# Shaping a Nanobody Interface with Collagen VII

The target is a fibronectin type-III domain of the human collagen alpha-1(VII) chain.

Target sequence: PVRTVHVTQASSSSVTITWTRVPGATGYRVSWHSAHGPEKSQLVSGEATVAELDGLEPDTEYTVHVRAHVAGVDGPPASVVVRTAPEP

Starting nanobody, numbered sequentially: QVQLQESGGGLVQAGGSLRLSCVASGRDVSNLEMVWFRQAPGKERKFVAAIVGKWTTSAESVKGRFTISRDNAKNTVHLQMNSLKPEDTAVYYCHSVSAETENDYWGKGTQVTVSS

Co-folded model of the target and the binder:
């Protein structure tokens, strides 16, 4: 399973994250939500360890989850909480 | 520790091309996860493109115009920027990330100016 998720950059509308590679992963599901917003997700290559989440609201707290897809199933998530910057 | 140095910036007319380079030095630089960011005056730093091993991705705003690549023999990552627009004017930063070591390294940036 994914062990850590790290936020490497946050702006008012986007967040860039990295995570630990899972050997054998065929893909990763990256999902995020704010307290009252709908959860969104994207699927990325099993070779990826970086993703950009854009279209985010400024000055808003998001919870981000990363799950590795291995052998036909999604594993448990690693998570991070991040607040986007205020509007410039 | 890892040190990053960008080069290749400059002044170019709209529609032109530039090739940025980021040279990594230090220990274990051959498999670094590398990301380009840019920051326009008065604006936030924005994601441009990333390379992890042979896998690459880019922001939608530069897709089809910018290509990221790696020369592992020289520990160098390139950003080929074609069809440049005035909106691409920014300081471009090379950034190395690793969740395994939780280390983040930044270069000092290289200025790209695209005139109309």
């Amino acid at each position: 399973p994914v062990r850590t998720v790290h936020v490497t950059q946050a702006s008012s509308s986007s967040v860039t994250i990295t995570w630990t590679r899972v050997p054998g992963a065929t893909g990763y599901r990256v999902s995020w939500h704010s307290a009252h917003g709908p959860e969104k997700s994207q699927l990325v290559s099993g070779e990826a360890t970086v993703a950009e989440l854009d279209g985010l609201e400024p000055d808003t707290e998001y919870t981000v989850h990363v799950r590795a897809h291995v052998a036909g199933v999604d594993g448990p998530p690693a998570s991070v909480v991040v607040r986007t910057a205020p509007e410039p | 520790q890892v040190q990053l140095q960008e080069s290749g910036g400059g002044l170019v007319q709209a529609g032109g091309s530039l090739r940025l380079s980021c040279v990594a030095s230090g220990r274990d630089v051959s498999n670094l996860e590398m990301v380009w960011f840019r920051q326009a005056p008065g604006k936030e730093r924005k994601f441009v493109a990333a390379i992890v091993g042979k896998w690459t991705t880019s922001a939608e705003s530069v897709k089809g115009r910018f290509t990221i690549s790696r020369d592992n023999a020289k520990n160098t990552v390139h950003l080929q920027m074609n069809s440049l627009k005035p909106e691409d004017t920014a300081v471009y930063y090379c950034h190395s990330v690793s969740a395994e070591t939780e280390n983040d390294y930044w270069g000092k940036g290289t200025q790209v100016t695209v005139s109309s």

All structures and binding outcomes are computed predictions, not measurements.

## CDR2 and its neighboring loops

Round 1 changes the binder at Gly53→Glu, Trp55→Ile and Thr57→Gln. Relative to the starting template, these changes make a poorer predicted binder. Binder Trp55 packs against target Ser45, Glu47 and Ala48, while positions 53 and 57 have no stable partners. Losing the broad indole may cost packing, but the variant cannot be placed reliably.

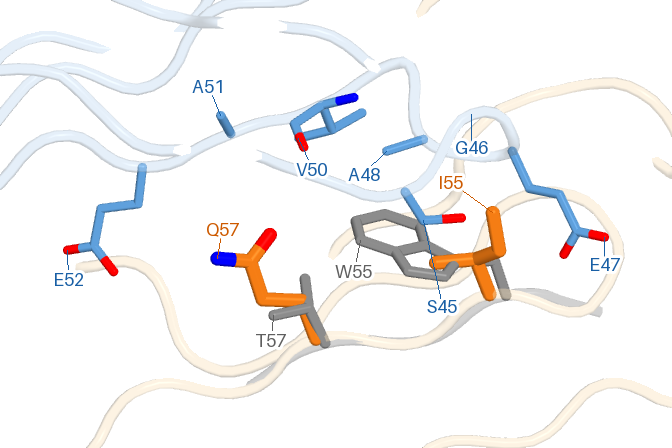
Trp55→Ile and Thr57→Gln overlaid on the template's pose near target Ser45, Glu47, Ala48 and Val50, with old side chains gray, new ones orange and target residues blue. Each close-up shows one of several predicted models, with close polar atoms joined by dashes; the text follows the consensus of the predictions, so the two can differ.

Round 2 combines Trp55→Ile, Thr57→Gln and Asp104→Gln, and weakens predicted affinity. It replaces both the indole and the aspartate that hydrogen-bonds to target His6. Without a dependable pose, the cause remains open.

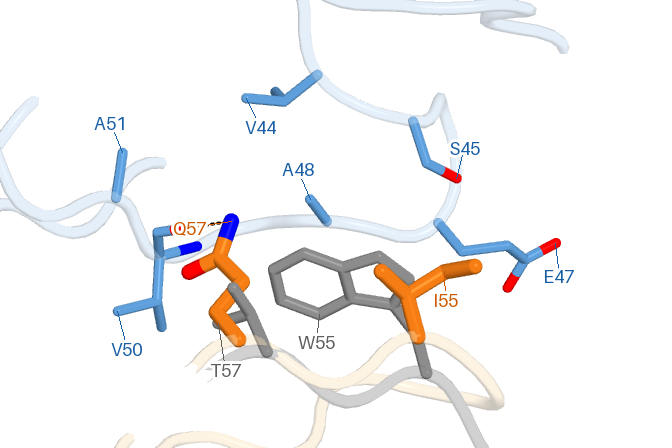
Trp55→Ile and Thr57→Gln beside target Ser45, Glu47 and Ala48.

Introduced in round 3, Glu33→His, Glu102→Gly and Asp104→Gln are a predicted improvement. Binder His33 retains the hydrogen bond to target Thr49, adds one to target Thr18, and packs against target Thr18 and Val50. Binder Gln104 trades target His6 for the backbone of target Val7, while position 102 remains peripheral. An imidazole offers both polar atoms and a flat face, which plausibly suits threonines. All three changes enter the template.

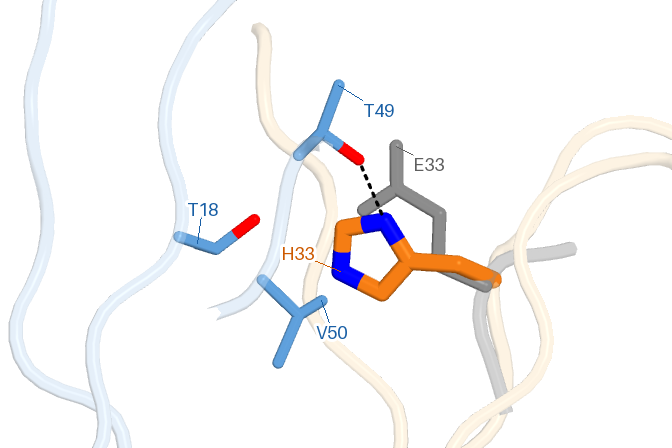
Glu33→His with target Thr18, Thr49 and Val50.

## Position 52 and CDR3

Round 4 tries Val52→Ile, Val97→Ile, Ser98→Arg and Thr101→Ile. Computationally, this variant binds less favorably than the template. Of the original residues, only Val97 is well engaged, against target Thr8 and Thr18. Added bulk may crowd the interface, though no trustworthy pose confirms it.

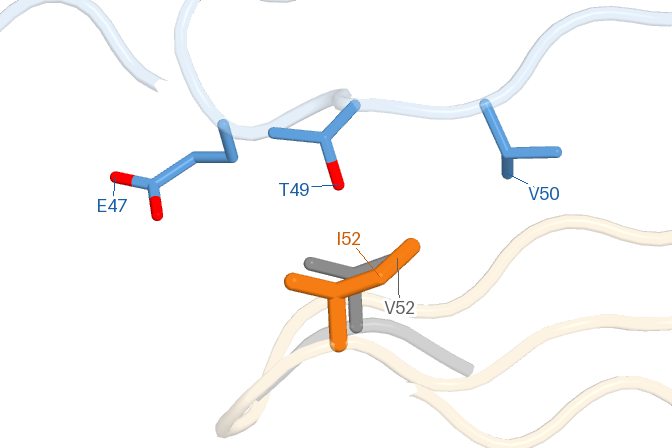
Val52→Ile near target Glu47, Thr49 and Val50.

With the template as baseline, round 5's Val52→Leu, His95→Tyr, Gly102→Met and Gln104→Leu sharply lower predicted affinity. Leucine cannot reproduce glutamine's hydrogen bond to target Val7, and tyrosine may fit poorly where binder His95 meets target Thr8. The new contacts are unresolved.

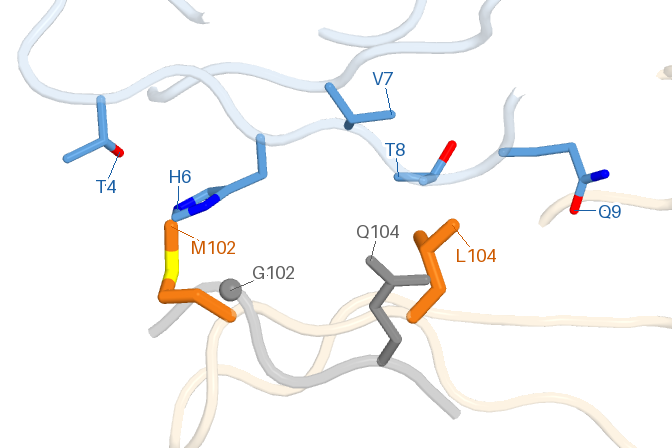
Gly102→Met and Gln104→Leu overlaid on the template's pose beside target His6, Val7 and Thr8.

In round 6, Val52→Asp, Thr57→Gln and Ala99→Glu make a better predicted binder than the template, and are carried forward. Where threonine had no lasting contact, the longer Gln57 reaches target Ala48 and hydrogen-bonds to the backbone of target Thr49 and Val50. Binder position 99 exchanges backbone hydrogen bonds with target Thr4 and His6 for a salt bridge to target Arg3, and binder Asp52 grazes target Arg21.

The pose also shifts: framework Glu44 gains hydrogen bonds to target Ser11 and Ser14, while binder His33 loses its bond to target Thr18. The benefit may therefore be spread across the interface.

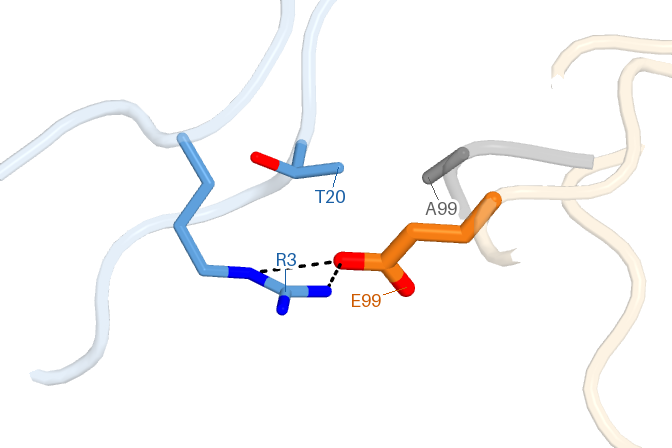
Ala99→Glu with target Arg3 and Thr20, the old binder overlaid on the new pose.

## Around target Arg21 and His6

Round 7 brings Val29→Ile, Gly53→Asp, Trp55→Tyr and Gln57→Ser, and weakens modelled affinity. Binder Tyr55 keeps tryptophan's contact with target Arg21 but loses target Glu47. Binder Ser57 still meets target Ala48, yet seems too short for glutamine's backbone hydrogen bonds. Positions 29 and 53 offer no compensating contact.

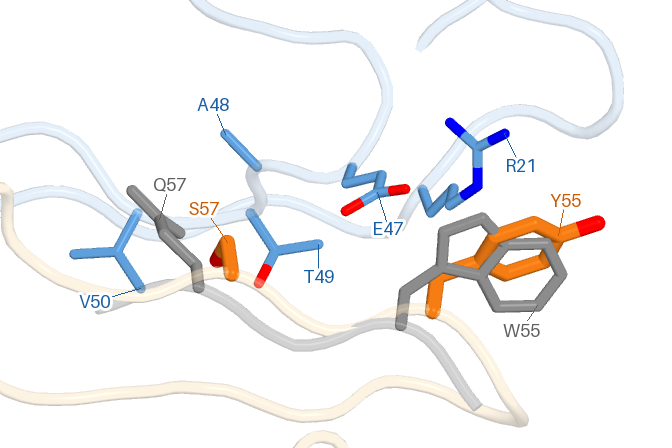
Gln57→Ser and Trp55→Tyr with target Arg21, Glu47, Ala48, Thr49 and Val50.

Introduced in round 8, Asp52→Gly, Gly53→Arg and Gly102→Pro are a large predicted setback. In a shifted pose, binder Pro102 rests against target His6, but Gly52 has no steady partner and Arg53 lies close to target Arg21. Removing an acid and adding a base beside that arginine probably creates repulsion. Framework Lys46 also loses its salt bridge to target Asp54.

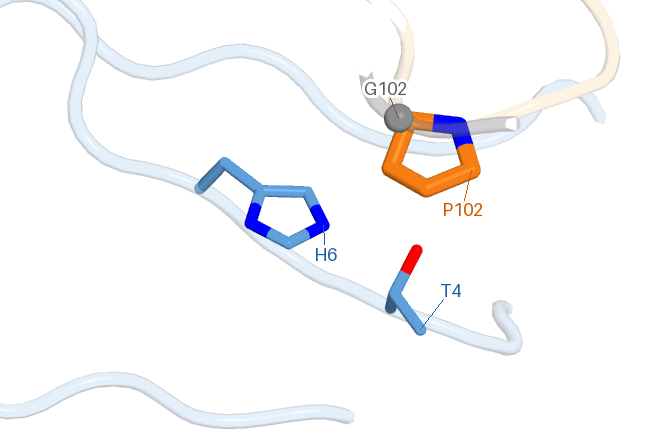
Gly102→Pro near target Thr4 and His6, the old binder overlaid on the new pose.

Round 9 tests Asp52→Gly, Gly53→Leu and Gln104→Glu. Computationally, binding is far less favorable than the template's, and no clear pose emerges. The acid near target Arg21 is gone again, and charged glutamate cannot donate a hydrogen bond to the backbone of target Val7 as glutamine can. Either loss could contribute.

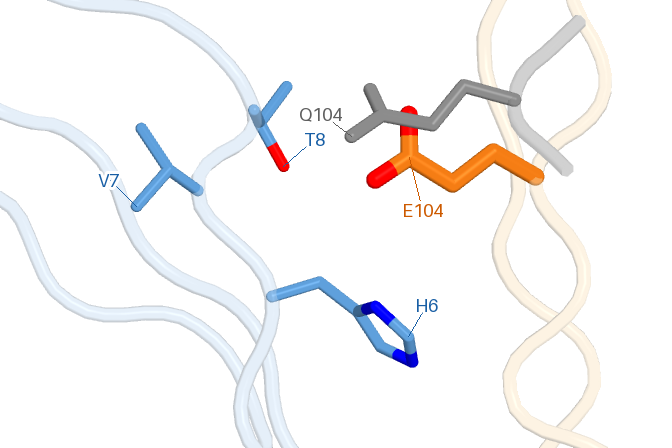
Gln104→Glu beside target His6, Val7 and Thr8.

Against the same baseline, round 10's Leu32→Asp, Gly53→Glu, Trp55→Ile and Val97→Leu raise predicted affinity, and all join the template. Binder Glu53 forms a salt bridge with target Arg21, which the shorter aspartate did not in round 7. Ile55 preserves packing against target Arg21 and Glu47. Leu97 keeps valine's contact with target His6 and adds target Thr18, while binder position 32 remains unengaged.

Glu53, Ile55 and Gln57 are the very trio that fared poorly in round 1, so their value appears to depend on the surrounding residues and pose.

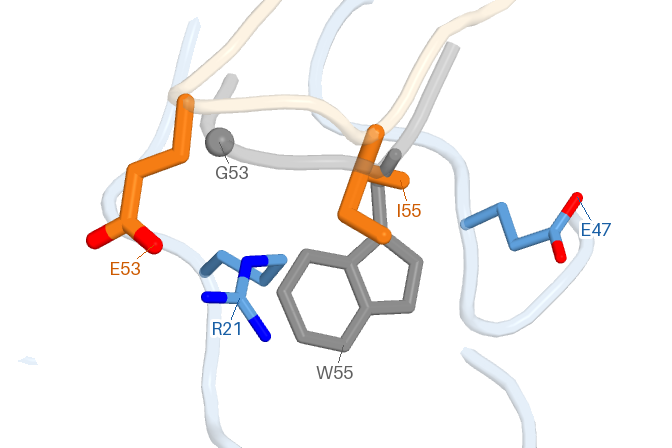
Trp55→Ile and Gly53→Glu with target Arg21 and Glu47.

## The face around target Thr18 and Val50

Relative to this template, round 11's His33→Pro, Ile55→Leu, Glu99→Arg and Gly102→Ala make a poorer predicted binder. Leu55 keeps isoleucine's partners, and positions 99 and 102 are marginal before and after. Proline is the likeliest cause, since it gives up histidine's packing against target Thr18 and Thr49 and the hydrogen bond to the latter. Binder Leu97 also loses target Thr18.

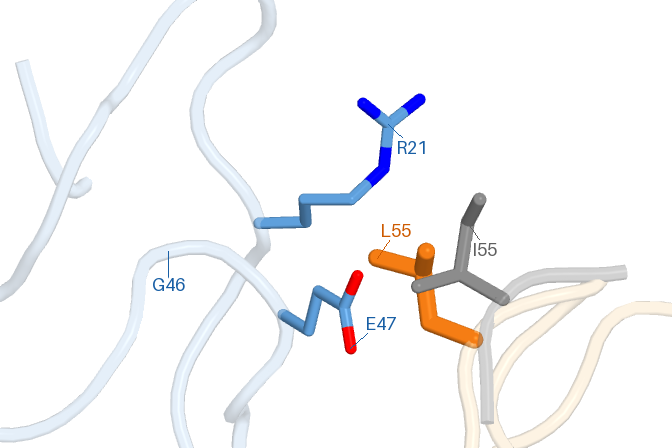
Ile55→Leu near target Arg21, Gly46 and Glu47.

Round 12, with Ala50→Phe, Thr56→Val and Gly102→Ala, greatly weakens expected affinity. The original residues only brush target Val50, Glu47 and His6, respectively, so their contacts explain little. A phenyl ring may not fit in alanine's place, but the variant's position is uncertain.

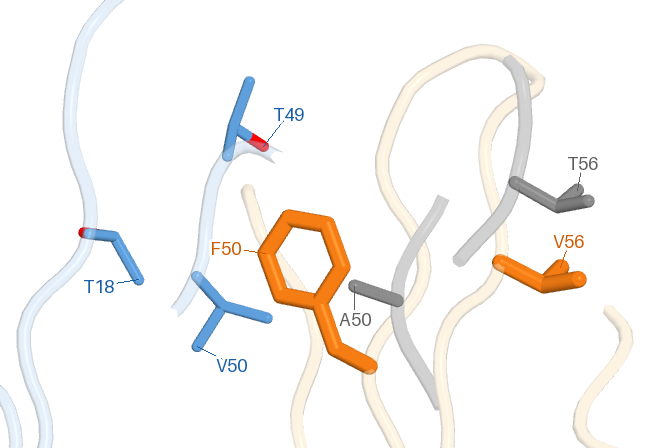
Ala50→Phe and Thr56→Val with target Thr18, Thr49 and Val50.

Introduced in round 13, Ala50→Phe, Asp52→Ser, Leu97→Val and Gln104→Tyr are a major predicted setback, with no reliable pose. Besides repeating the phenylalanine, the set removes the salt bridge that binder Asp52 now makes with target Arg21. It also shortens the side chain against target His6 and Thr18 and replaces the amide bonded to target Val7. These possible costs cannot be separated.

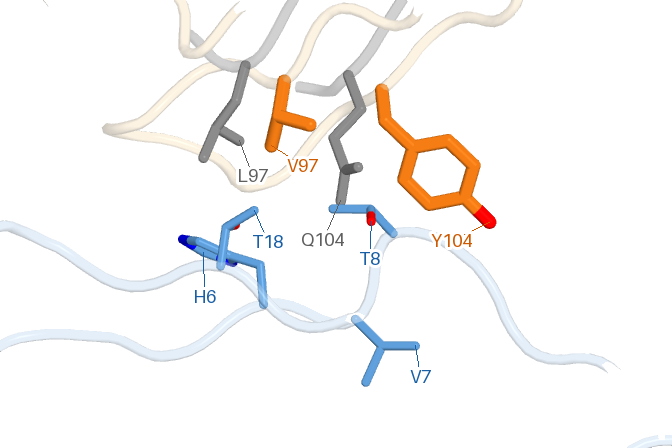
Leu97→Val and Gln104→Tyr with target His6, Val7, Thr8 and Thr18.

Round 14 applies His33→Asp, Ile55→Arg, His95→Asp and Gly102→Tyr. Computationally, this variant binds much less favorably than the template. Its geometry is unsettled, but small acids replace two rings that lie against target Thr8, Thr18 and Thr49, and burying unpaired charge is generally costly. Binder Arg55 may also repel target Arg21.

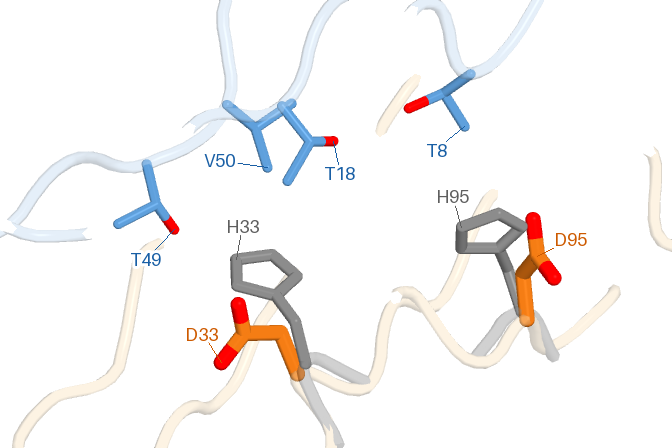
His33→Asp and His95→Asp overlaid on the template's pose near target Thr8, Thr18 and Thr49.

## Along the CDR2 and CDR3 loops

With the template as baseline, round 15's Gln57→Ile, Gly102→Asp and Gln104→His steeply lower predicted affinity. Both glutamines hydrogen-bond to the target's backbone. Isoleucine's side chain cannot do so, and histidine has a different reach. Losing those bonds is a plausible explanation, although the variant has no convincing placement.

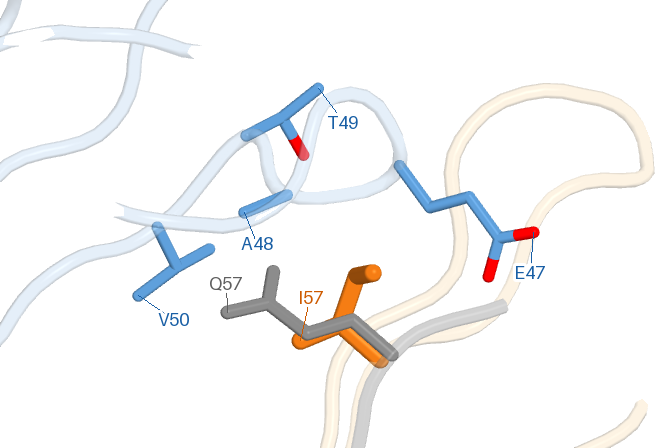
Gln57→Ile beside target Ala48, Thr49 and Val50.

In round 16, Asp28→Ser, Lys54→Gly and Thr56→Pro make a better predicted binder than the template, and are kept. The contacts do not explain the gain: binder Thr56 only grazed target Glu47, none of the new residues steadily touches the target, and binder Glu53 loses its salt bridge. Glycine and proline might favor a useful CDR2 conformation.

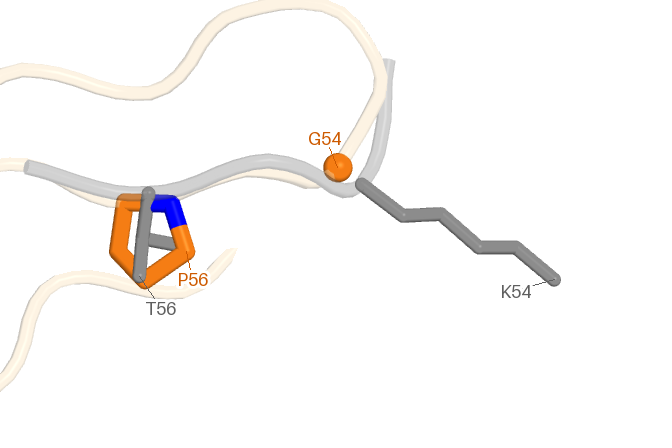
Thr56→Pro and Lys54→Gly, with no target residue near enough to draw.

## What the target favors

The round 16 design is the best overall, with a confidently modelled interface and far better predicted binding than the start.

Final sequence: QVQLQESGGGLVQAGGSLRLSCVASGRSVSNDHMVWFRQAPGKERKFVAAIDEGIPQSAESVKGRFTISRDNAKNTVHLQMNSLKPEDTAVYYCHSLSEETGNQYWGKGTQVTVSS

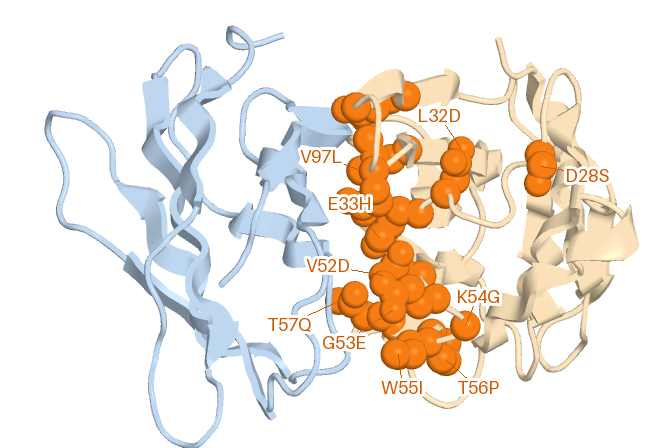
The final complex, with the target pale blue, the binder pale orange and side chains that differ from the start as orange spheres.

The predictions favor glutamines at binder positions 57 and 104 to hydrogen-bond with the target's backbone, histidines at 33 and 95 against its threonines, and leucine at 97 spanning target His6 and Thr18. Near target Arg21, they favor an acid at binder position 52 and a nonpolar packing group at 55. Because every change came in a group, these preferences are inferences.

The unchanged framework also carries the modelled interface. Binder Phe37, Phe47 and Trp106 supply aromatic packing, Glu44 hydrogen-bonds to target Ser11 through Ser13, and binder Lys46 pairs with target Glu52 and Asp54.

The predictions disfavor designs that put positive charge near target Arg21, place a bulky ring at binder position 50, or give up either interface histidine or either backbone-binding glutamine.